The target was the ubiquitin 3 binding protein But2 C-terminal domain-containing protein from Aspergillus.

Target sequence: MFNPRALDSNNPHNHFPGPRFAVNREGDDQKVKSVITFQPLMNREKTCTVAIKIPAMLEGQYAHGLTTMEVWTVDRSETPTWDNQPHKDQSVGKATFPTWEVQQGWLQRFMPLDCEEQMSYMVELSYPKGGGNIILWNQLMGKQGAPPIGWRILQGGC

Starting minibinder sequence: SVREREEAILRVLARIRRTYFYADFRSGDDREKRRALRILHRLNRIDAGVRRIFKPLKERFDN

Predicted starting complex, target first:
């Protein structure tokens, strides 16, 4: 449904559409953030929850250092760049992306919100400060019999 | 000090990690991305090894 769009401080005017999610902090300085956009099914009565899912022993992911992420709702932006970042509105939570081997997979859900036609989130590294980075190929594992991976929007239900 | 020596080695690893992070992140070529990601994983193993070697040394000679 979407490709992540990276905001790269070393190329502050450039647009970087996916297919991968990336965040990077060098020392205390954010260097790369990602913007993730969903188009939920039109059902105004359903709740939408941004989530990330990583199956065990996945080839398409990497993390090192201090990897606590914070996820923010942001204004709609068609071509976000480092110099033209969408405005952060509301934190929907934090999670520490695994730097260890995950035996049974890893799923993190964030704060549920009312569904909208288009929902955008920005992900950056949060406290504690210090070097950290994450790479994830969103939608990389759509193979038959493999669970879907990466960032997703969960609608309705539980 | 032993801690300063460990930090210097880890700093070198961080410079190399930066190179391959951006090679993976910006490349349009899947083969290059997979190669860079493999190197990043190897760098994580080296980082863990350096920390494992230096831990008892720091405890013994921490100045």

All structures and binding outcomes described here were predicted computationally, and none was measured.

## Candidate 1: R26S

The R26S mutation in the binder's first helix was predicted to weaken binding greatly. Arg26 had formed a salt bridge with target Asp8, and serine is too short and lacks the charge to replace it. No reliable complex was obtained, suggesting that this charge pair helped to position the binder. The starting design remained the parent sequence.

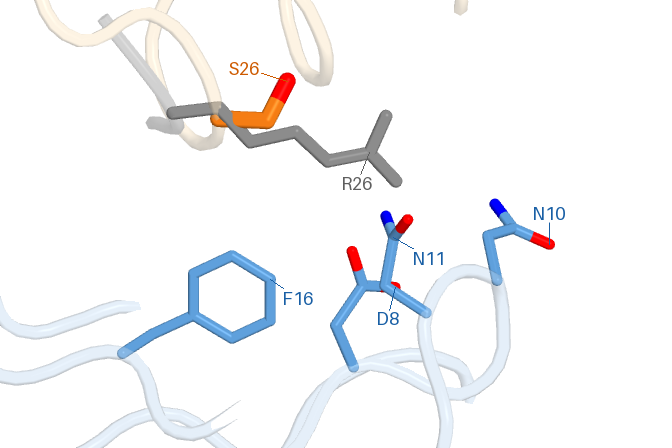
R26S near target Asp8, Asn10, Asn11 and Phe16, with the old side chain gray, the new one orange and target residues blue. Only one of the repeated predictions is pictured each time, with dashes for its possible hydrogen bonds; the description keeps to bonds found in a majority of the models.

## Candidate 2: Y22H and R26Y

With Y22H and R26Y together, the candidate scored far below the parent sequence. Binder Tyr22 had hydrogen-bonded to target Asn10 and Asn24 and rested against Val32. Histidine shortened that side chain, while tyrosine at position 26 removed the charge paired with target Asp8. The binder could not be placed with confidence, and the effects of the two mutations could not be separated.

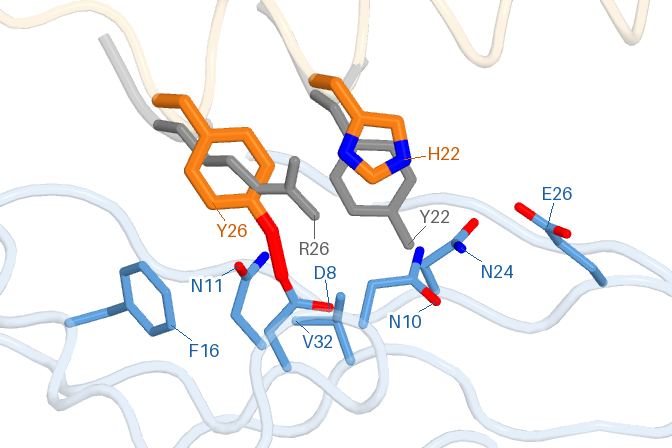
Y22H and R26Y with target Asp8, Asn10, Asn24 and Val32.

## Candidate 3: L37F and N44G

Combining L37F and N44G in the second helix made predicted binding much weaker. Binder Leu37 had lain against target Gly60 and Tyr62. Binder Asn44 had hydrogen-bonded to target Tyr62 and the Ala63 backbone, and also contacted His64. No dependable binding mode emerged. Phenylalanine may have been too bulky, or glycine may have cost both the side-chain contacts and some helix stability.

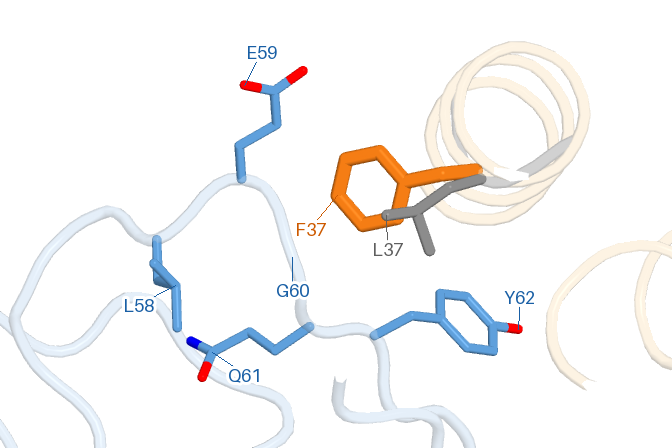
L37F, overlaid on the earlier design's pose, beside target Gly60, Gln61 and Tyr62.

## Candidate 4: R17Y

R17Y was expected to produce a much weaker binder. From the first helix, Arg17 had hydrogen-bonded to target Tyr62 and His64 while lying against the His64 ring. The candidate had no well-defined position on the target, possibly because a rigid aromatic ring could not reproduce the interactions of arginine's flexible chain and guanidinium group.

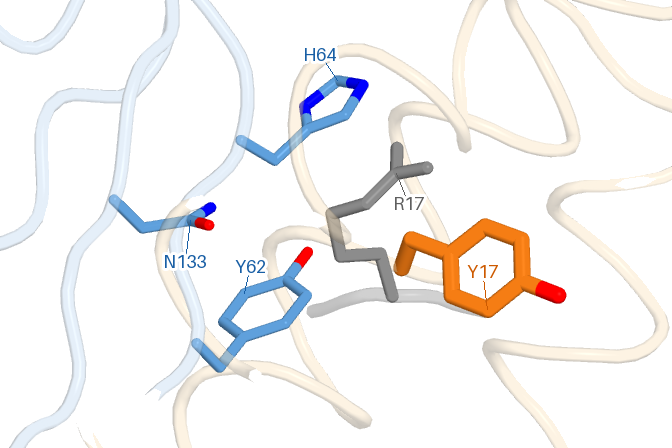
R17Y, overlaid on the earlier design's pose, with target Tyr62, His64 and Asn133.

## Candidate 5: R17T

The R17T candidate also scored far below the parent sequence, and its placement was unresolved. Threonine probably could not reach target Tyr62 and His64 as arginine had, and its branched side chain is less suited to a helix.

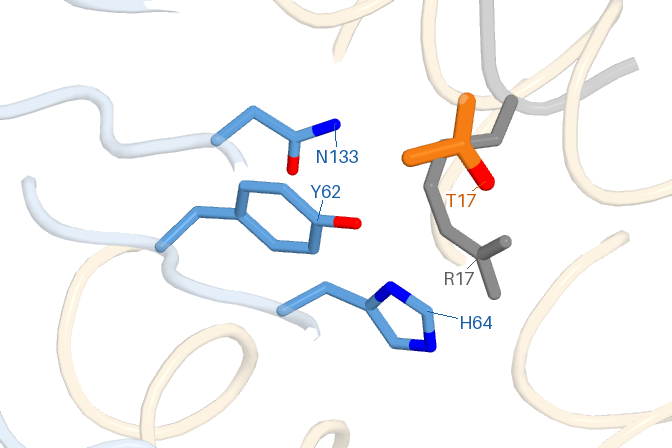
R17T, superimposed on the earlier design's pose, facing target Tyr62, His64 and Asn133.

## Candidate 6: R17Q

Predicted binding was much weaker with R17Q. Glutamine is flexible and can donate hydrogen bonds, yet it gave no credible complex either. The three replacements together suggested that the site at target Tyr62 and His64 needed arginine's length, charge or guanidinium geometry, and that polarity alone was insufficient. The starting design was still the parent sequence.

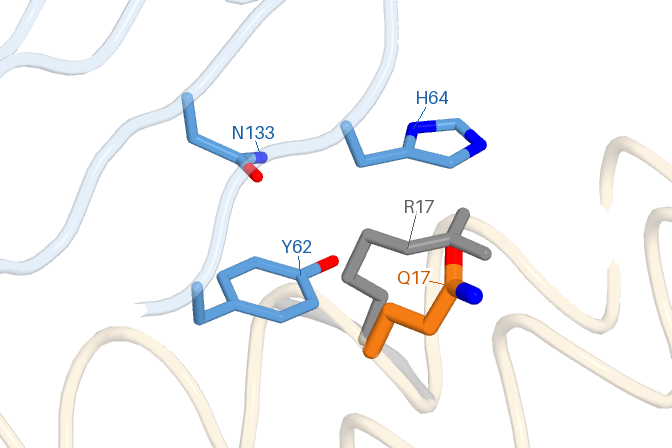
R17Q, placed on the earlier design's pose, near target Tyr62, His64 and Asn133.

## Candidate 7: H41K

H41K, in the second helix, was predicted to strengthen binding. His41 had hydrogen-bonded to the backbone of target Gln61 and contacted Tyr62. Lysine instead bonded to the backbone of Leu58 in the neighboring target loop, and binder Asn44 lost its hydrogen bond to target Tyr62. A long, flexible amine may have suited the loop's backbone carbonyls, although the contacts alone did not account for the gain. This candidate became the parent sequence.

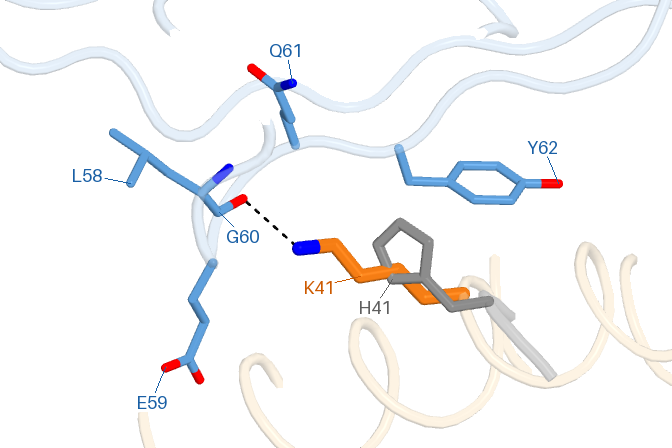
H41K alongside target Leu58, Glu59, Gly60, Gln61 and Tyr62.

## Candidate 8: L37H

The L37H candidate was expected to be a weaker binder than the new parent sequence. Leu37 had fitted against target Gly60, Tyr62 and Ile135, whereas histidine retained only Tyr62. Binder Lys41 also lost its bond to the target Leu58 backbone. A flat, polar ring appeared to fill this largely nonpolar site less well than leucine.

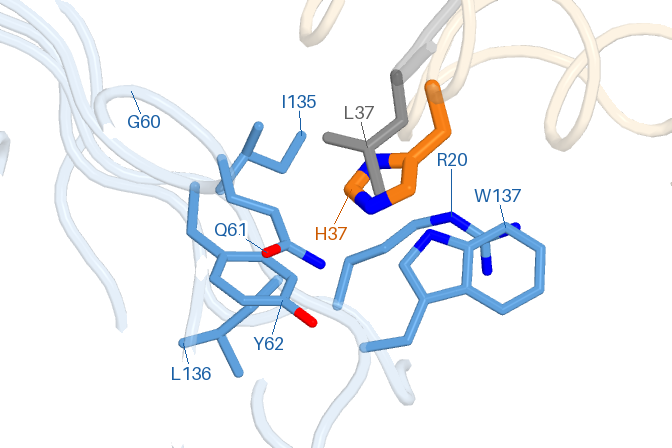
L37H among target Gly60, Tyr62, Ile135 and Trp137.

## Candidate 9: L37Y

L37Y scored far below the parent sequence. With tyrosine replacing the leucine between target Gly60, Tyr62 and Ile135, no trustworthy complex was found. Histidine, tyrosine and, in a double mutant, phenylalanine had now all fared poorly here, consistent with a site shaped for a compact aliphatic side chain.

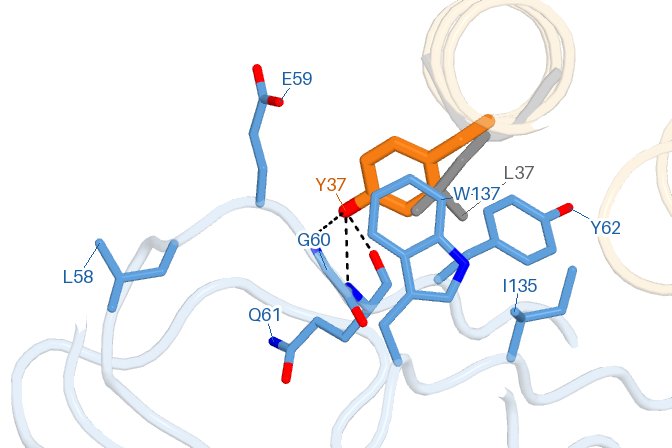
L37Y near target Gly60, Tyr62, Ile135 and Trp137.

## Candidate 10: D47Q

D47Q, farther along the second helix, was predicted to weaken binding sharply. Asp47 had only grazed target His64 in the parent sequence, yet the candidate could not be positioned reliably. Losing the negative charge may have mattered, but so marginal a contact did not explain the size of the effect.

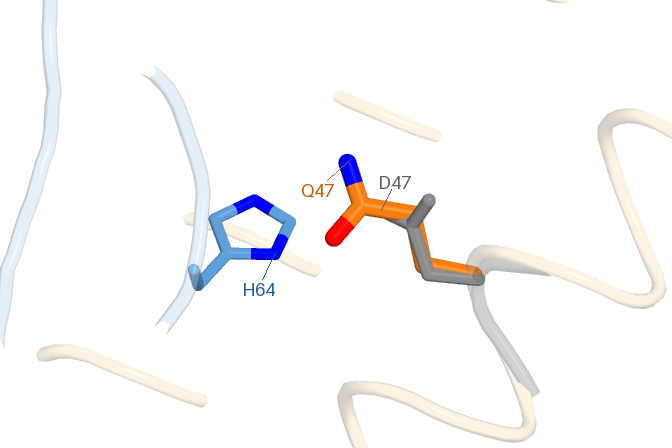
D47Q, overlaid on the earlier design's pose, next to target His64.

## Candidate 11: R18K and F21I

Predicted binding became much weaker when R18K and F21I were introduced into the first helix. Binder Arg18 had formed a salt bridge with target Glu26, and binder Phe21 had covered target Asn24, Asn133 and Ile135. The mutations preserved charge and hydrophobicity, respectively, but the binding mode became uncertain. Either lysine's shorter reach or the loss of the broad aromatic face could have been responsible.

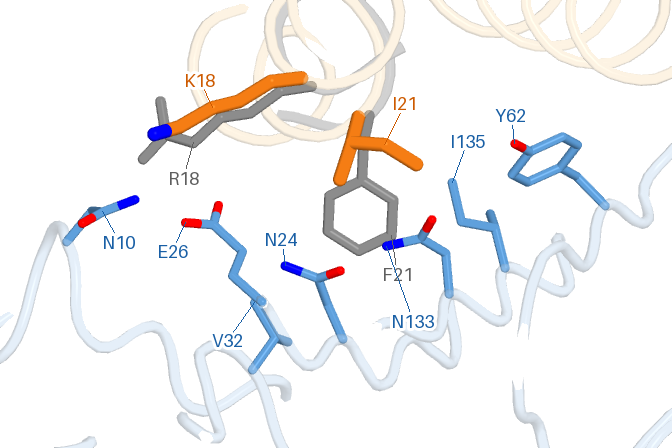
R18K and F21I with target Asn24, Glu26, Asn133 and Ile135.

## Candidate 12: R18Q

The R18Q candidate scored far below the parent sequence. Glutamine still touched target Glu26 but could not form the salt bridge. It hydrogen-bonded to target Asn24, while binder Tyr22 lost its own bond to that residue. A charge pair had thus been given up while Asn24 merely changed partners, which probably explained the decline.

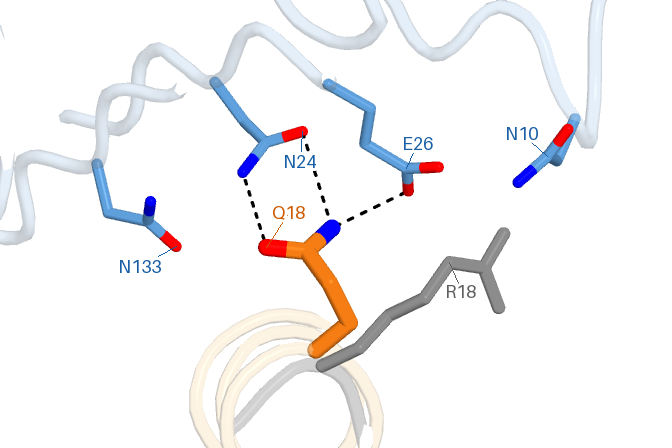
R18Q beside target Asn10, Asn24, Glu26 and Asn133.

## Candidate 13: N44Q

Lengthening the amide side chain with N44Q was predicted to weaken binding. Glutamine kept the hydrogen bond to the target Ala63 backbone and added one to Thr99, but no longer lay against Tyr62 and His64. Binder Asp47 moved into closer contact with target His64, while binder Arg17 lost its bond to target Tyr62. The disruption around Tyr62 apparently outweighed the new interactions.

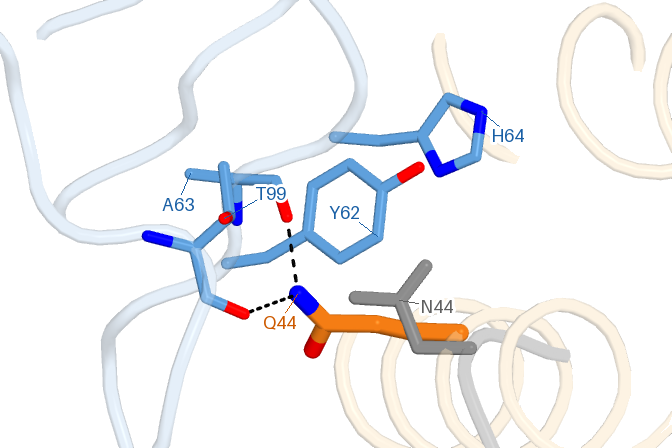
N44Q with target Tyr62, Ala63, His64 and Thr99.

## Candidate 14: R34T and D47P

The candidate carrying R34T and D47P was expected to be a far weaker binder. In the second helix, Arg34 had rested on target Trp137, and Asp47 had made only slight contact with target His64. No convincing complex resulted. Threonine may have been too short to reach the tryptophan, and proline may have distorted the helix, but neither mutation was tested alone.

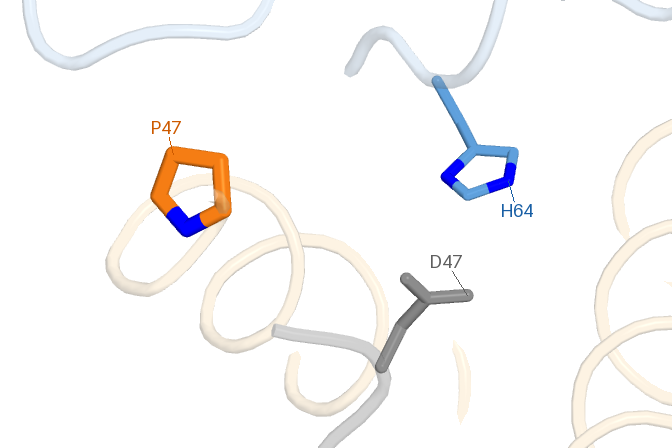
D47P, superimposed on the earlier design's pose, near target His64.

## Candidate 15: Y22R

Y22R scored below the parent sequence. Tyr22 had hydrogen-bonded to target Asn24 and contacted Val32, whereas arginine touched target Asn10 and formed a salt bridge with Asp8. Binder Arg26 lost its own bridge to Asp8, so the new arginine seemed only to displace an existing partner. Binder Asp24 also lost contact with target Ile135, and binder Lys41 with the target Leu58 backbone. The H41K design remained the parent sequence.

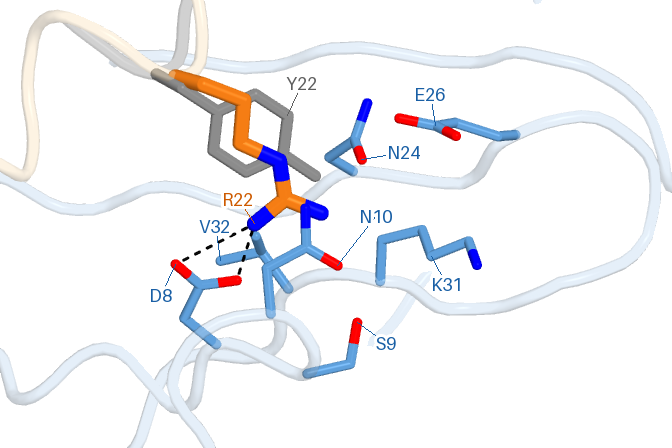
Y22R among target Asp8, Asn10, Asn24 and Val32.

## Candidate 16: F25L

Predicted binding was stronger with F25L, near the end of the first helix. Phe25 had contacted target Ala6, Asp8, Ala22 and Val32. Leucine kept Asp8 and Val32, gave up the alanines and reached Phe16 in a target loop. The smaller, more adaptable side chain may have seated more easily between the strands and that loop. F25L joined H41K in the parent sequence.

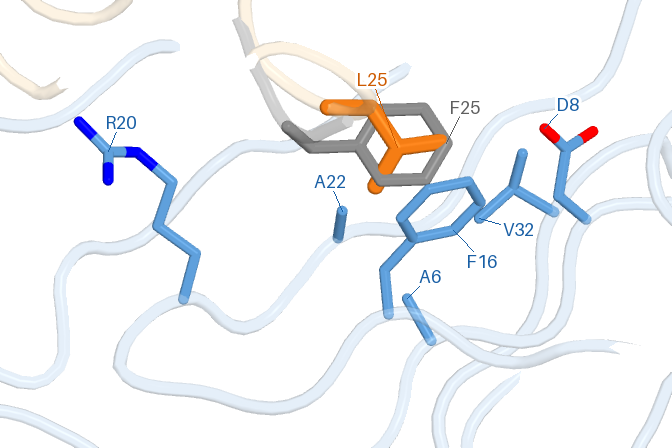
F25L with target Ala6, Asp8, Phe16, Ala22 and Val32.

## Candidate 17: D24W and D47E

D24W and D47E together were expected to give a stronger binder. At the end of the first helix, Asp24 had contacted target Arg20 and Ile135 and formed a salt bridge with Arg20. Tryptophan gave up the bridge but kept both neighbors and extended to target Trp137. Glu47 retained aspartate's hydrogen bond to target His64 and also lay against its ring.

Elsewhere, binder Leu25 and Ser27 gained backbone hydrogen bonds to target Arg20, and binder Phe21 reached target Ala22. Close contacts were lost between binder Lys33 and target Arg20, and between binder Asn44 and target Tyr62. Broader coverage by the indole and the longer reach of glutamate were both plausible contributors, and neither could be credited alone. Both mutations entered the parent sequence.

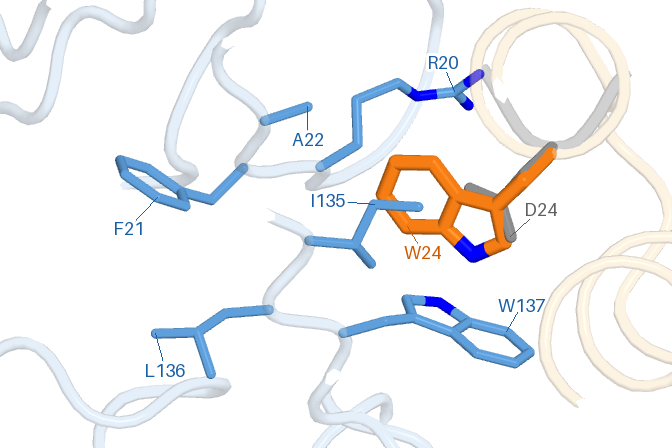
D24W against target Arg20, Ile135 and Trp137.

## Candidate 18: W24K

W24K was predicted to weaken binding substantially. Lysine still touched target Ile135 and Trp137 but lost Arg20, whose positive charge may have repelled it. Binder Phe21, Tyr22 and Asp30 also lost their interactions with target Ala22, Glu26 and Trp137, respectively. Since both aspartate and tryptophan had been accommodated, the result pointed to a penalty for positive charge, perhaps compounded by loss of the ring. Trp24 was retained.

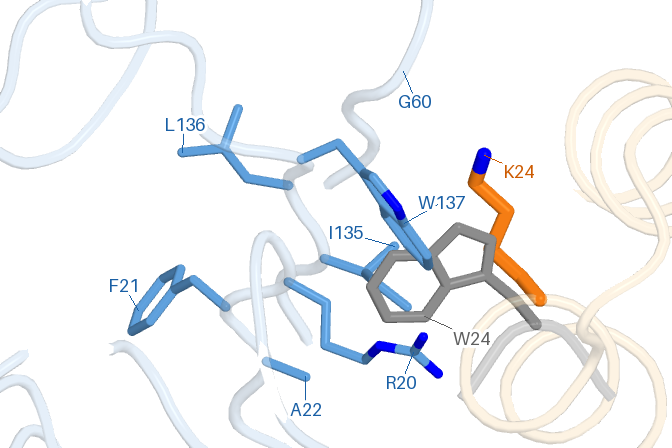
W24K near target Arg20, Ala22, Ile135 and Trp137.

## Candidate 19: L25Y

The L25Y candidate scored below the parent sequence. Tyrosine kept the contacts with target Asp8 and Phe16 and the backbone bond to Arg20, and it both touched Ala6 and hydrogen-bonded to its backbone. However, it no longer lay against target Val32 or Arg20, and binder Tyr22 lost its bond to target Glu26. Leucine had now been favored over both phenylalanine and tyrosine, suggesting that a large ring fitted this site less well. The mutation was not carried forward.

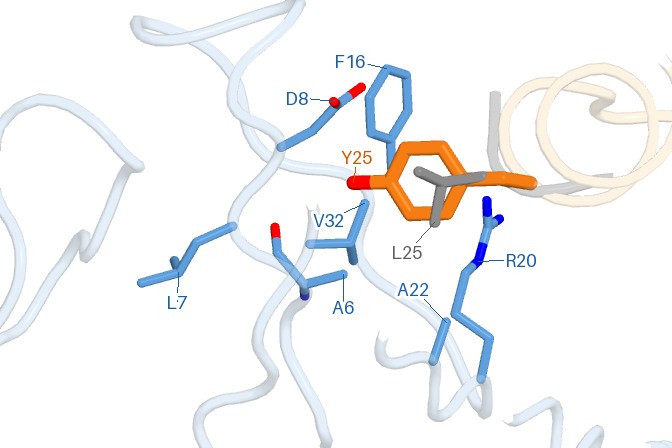
L25Y with target Ala6, Asp8, Phe16, Arg20 and Val32.

## Final design

The best design was candidate 17, which carried D24W, F25L, H41K and D47E. It scored far above the starting design, and its interface was predicted with confidence.

Final sequence: SVREREEAILRVLARIRRTYFYAWLRSGDDREKRRALRILKRLNRIEAGVRRIFKPLKERFDN

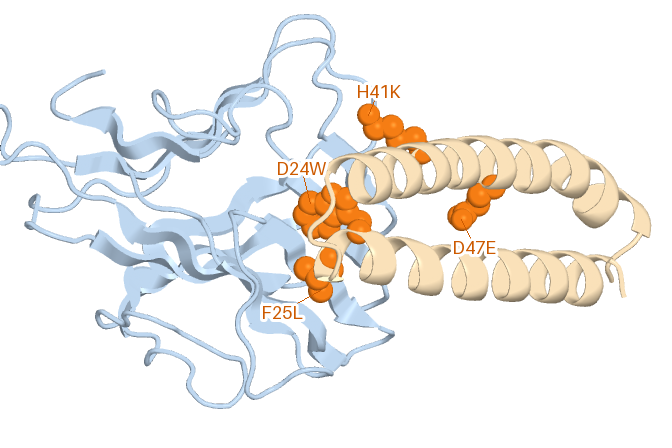
The final complex, with the target pale blue, the binder pale orange and side chains that differ from the start shown as orange spheres.

## What the predictions favored

On the binder's first helix, the predictions favored arginine at three positions: Arg17 against target Tyr62 and His64, Arg18 against Glu26, and Arg26 against Asp8. Every neutral replacement at these positions was associated with much weaker predicted binding. Between them, the modelled interface used binder Phe21 to cover target Ala22, Asn24, Asn133 and Ile135, and binder Tyr22 to contact target Val32 while bonding to Asn24 and Glu26. The best design placed a broad aromatic, Trp24, across target Arg20, Ile135 and Trp137, with the smaller Leu25 against target Phe16 and Val32.

On the second helix, the predictions favored compact Leu37 against target Gly60, Tyr62 and Ile135, with binder Leu40 also supporting Tyr62. They preferred flexible Lys41 for the target backbone from Leu58 to Gln61, where its final partners were Glu59 and Gln61. The short amide of Asn44 suited the target Ala63 backbone, and an acidic residue at binder position 47 suited target His64. Binder Asp30, Lys33 and Arg34 completed the interface around target Trp137.

The predictions argued against rings at binder positions 25 and 37, lysine at position 24 beside target Arg20, and a second arginine competing for target Asp8. Glycine and proline in the second helix also appeared unfavorable, although each was tested only alongside another mutation. A new hydrogen bond or salt bridge did not strengthen predicted binding when it merely took over an existing partner, as seen with R18Q and Y22R.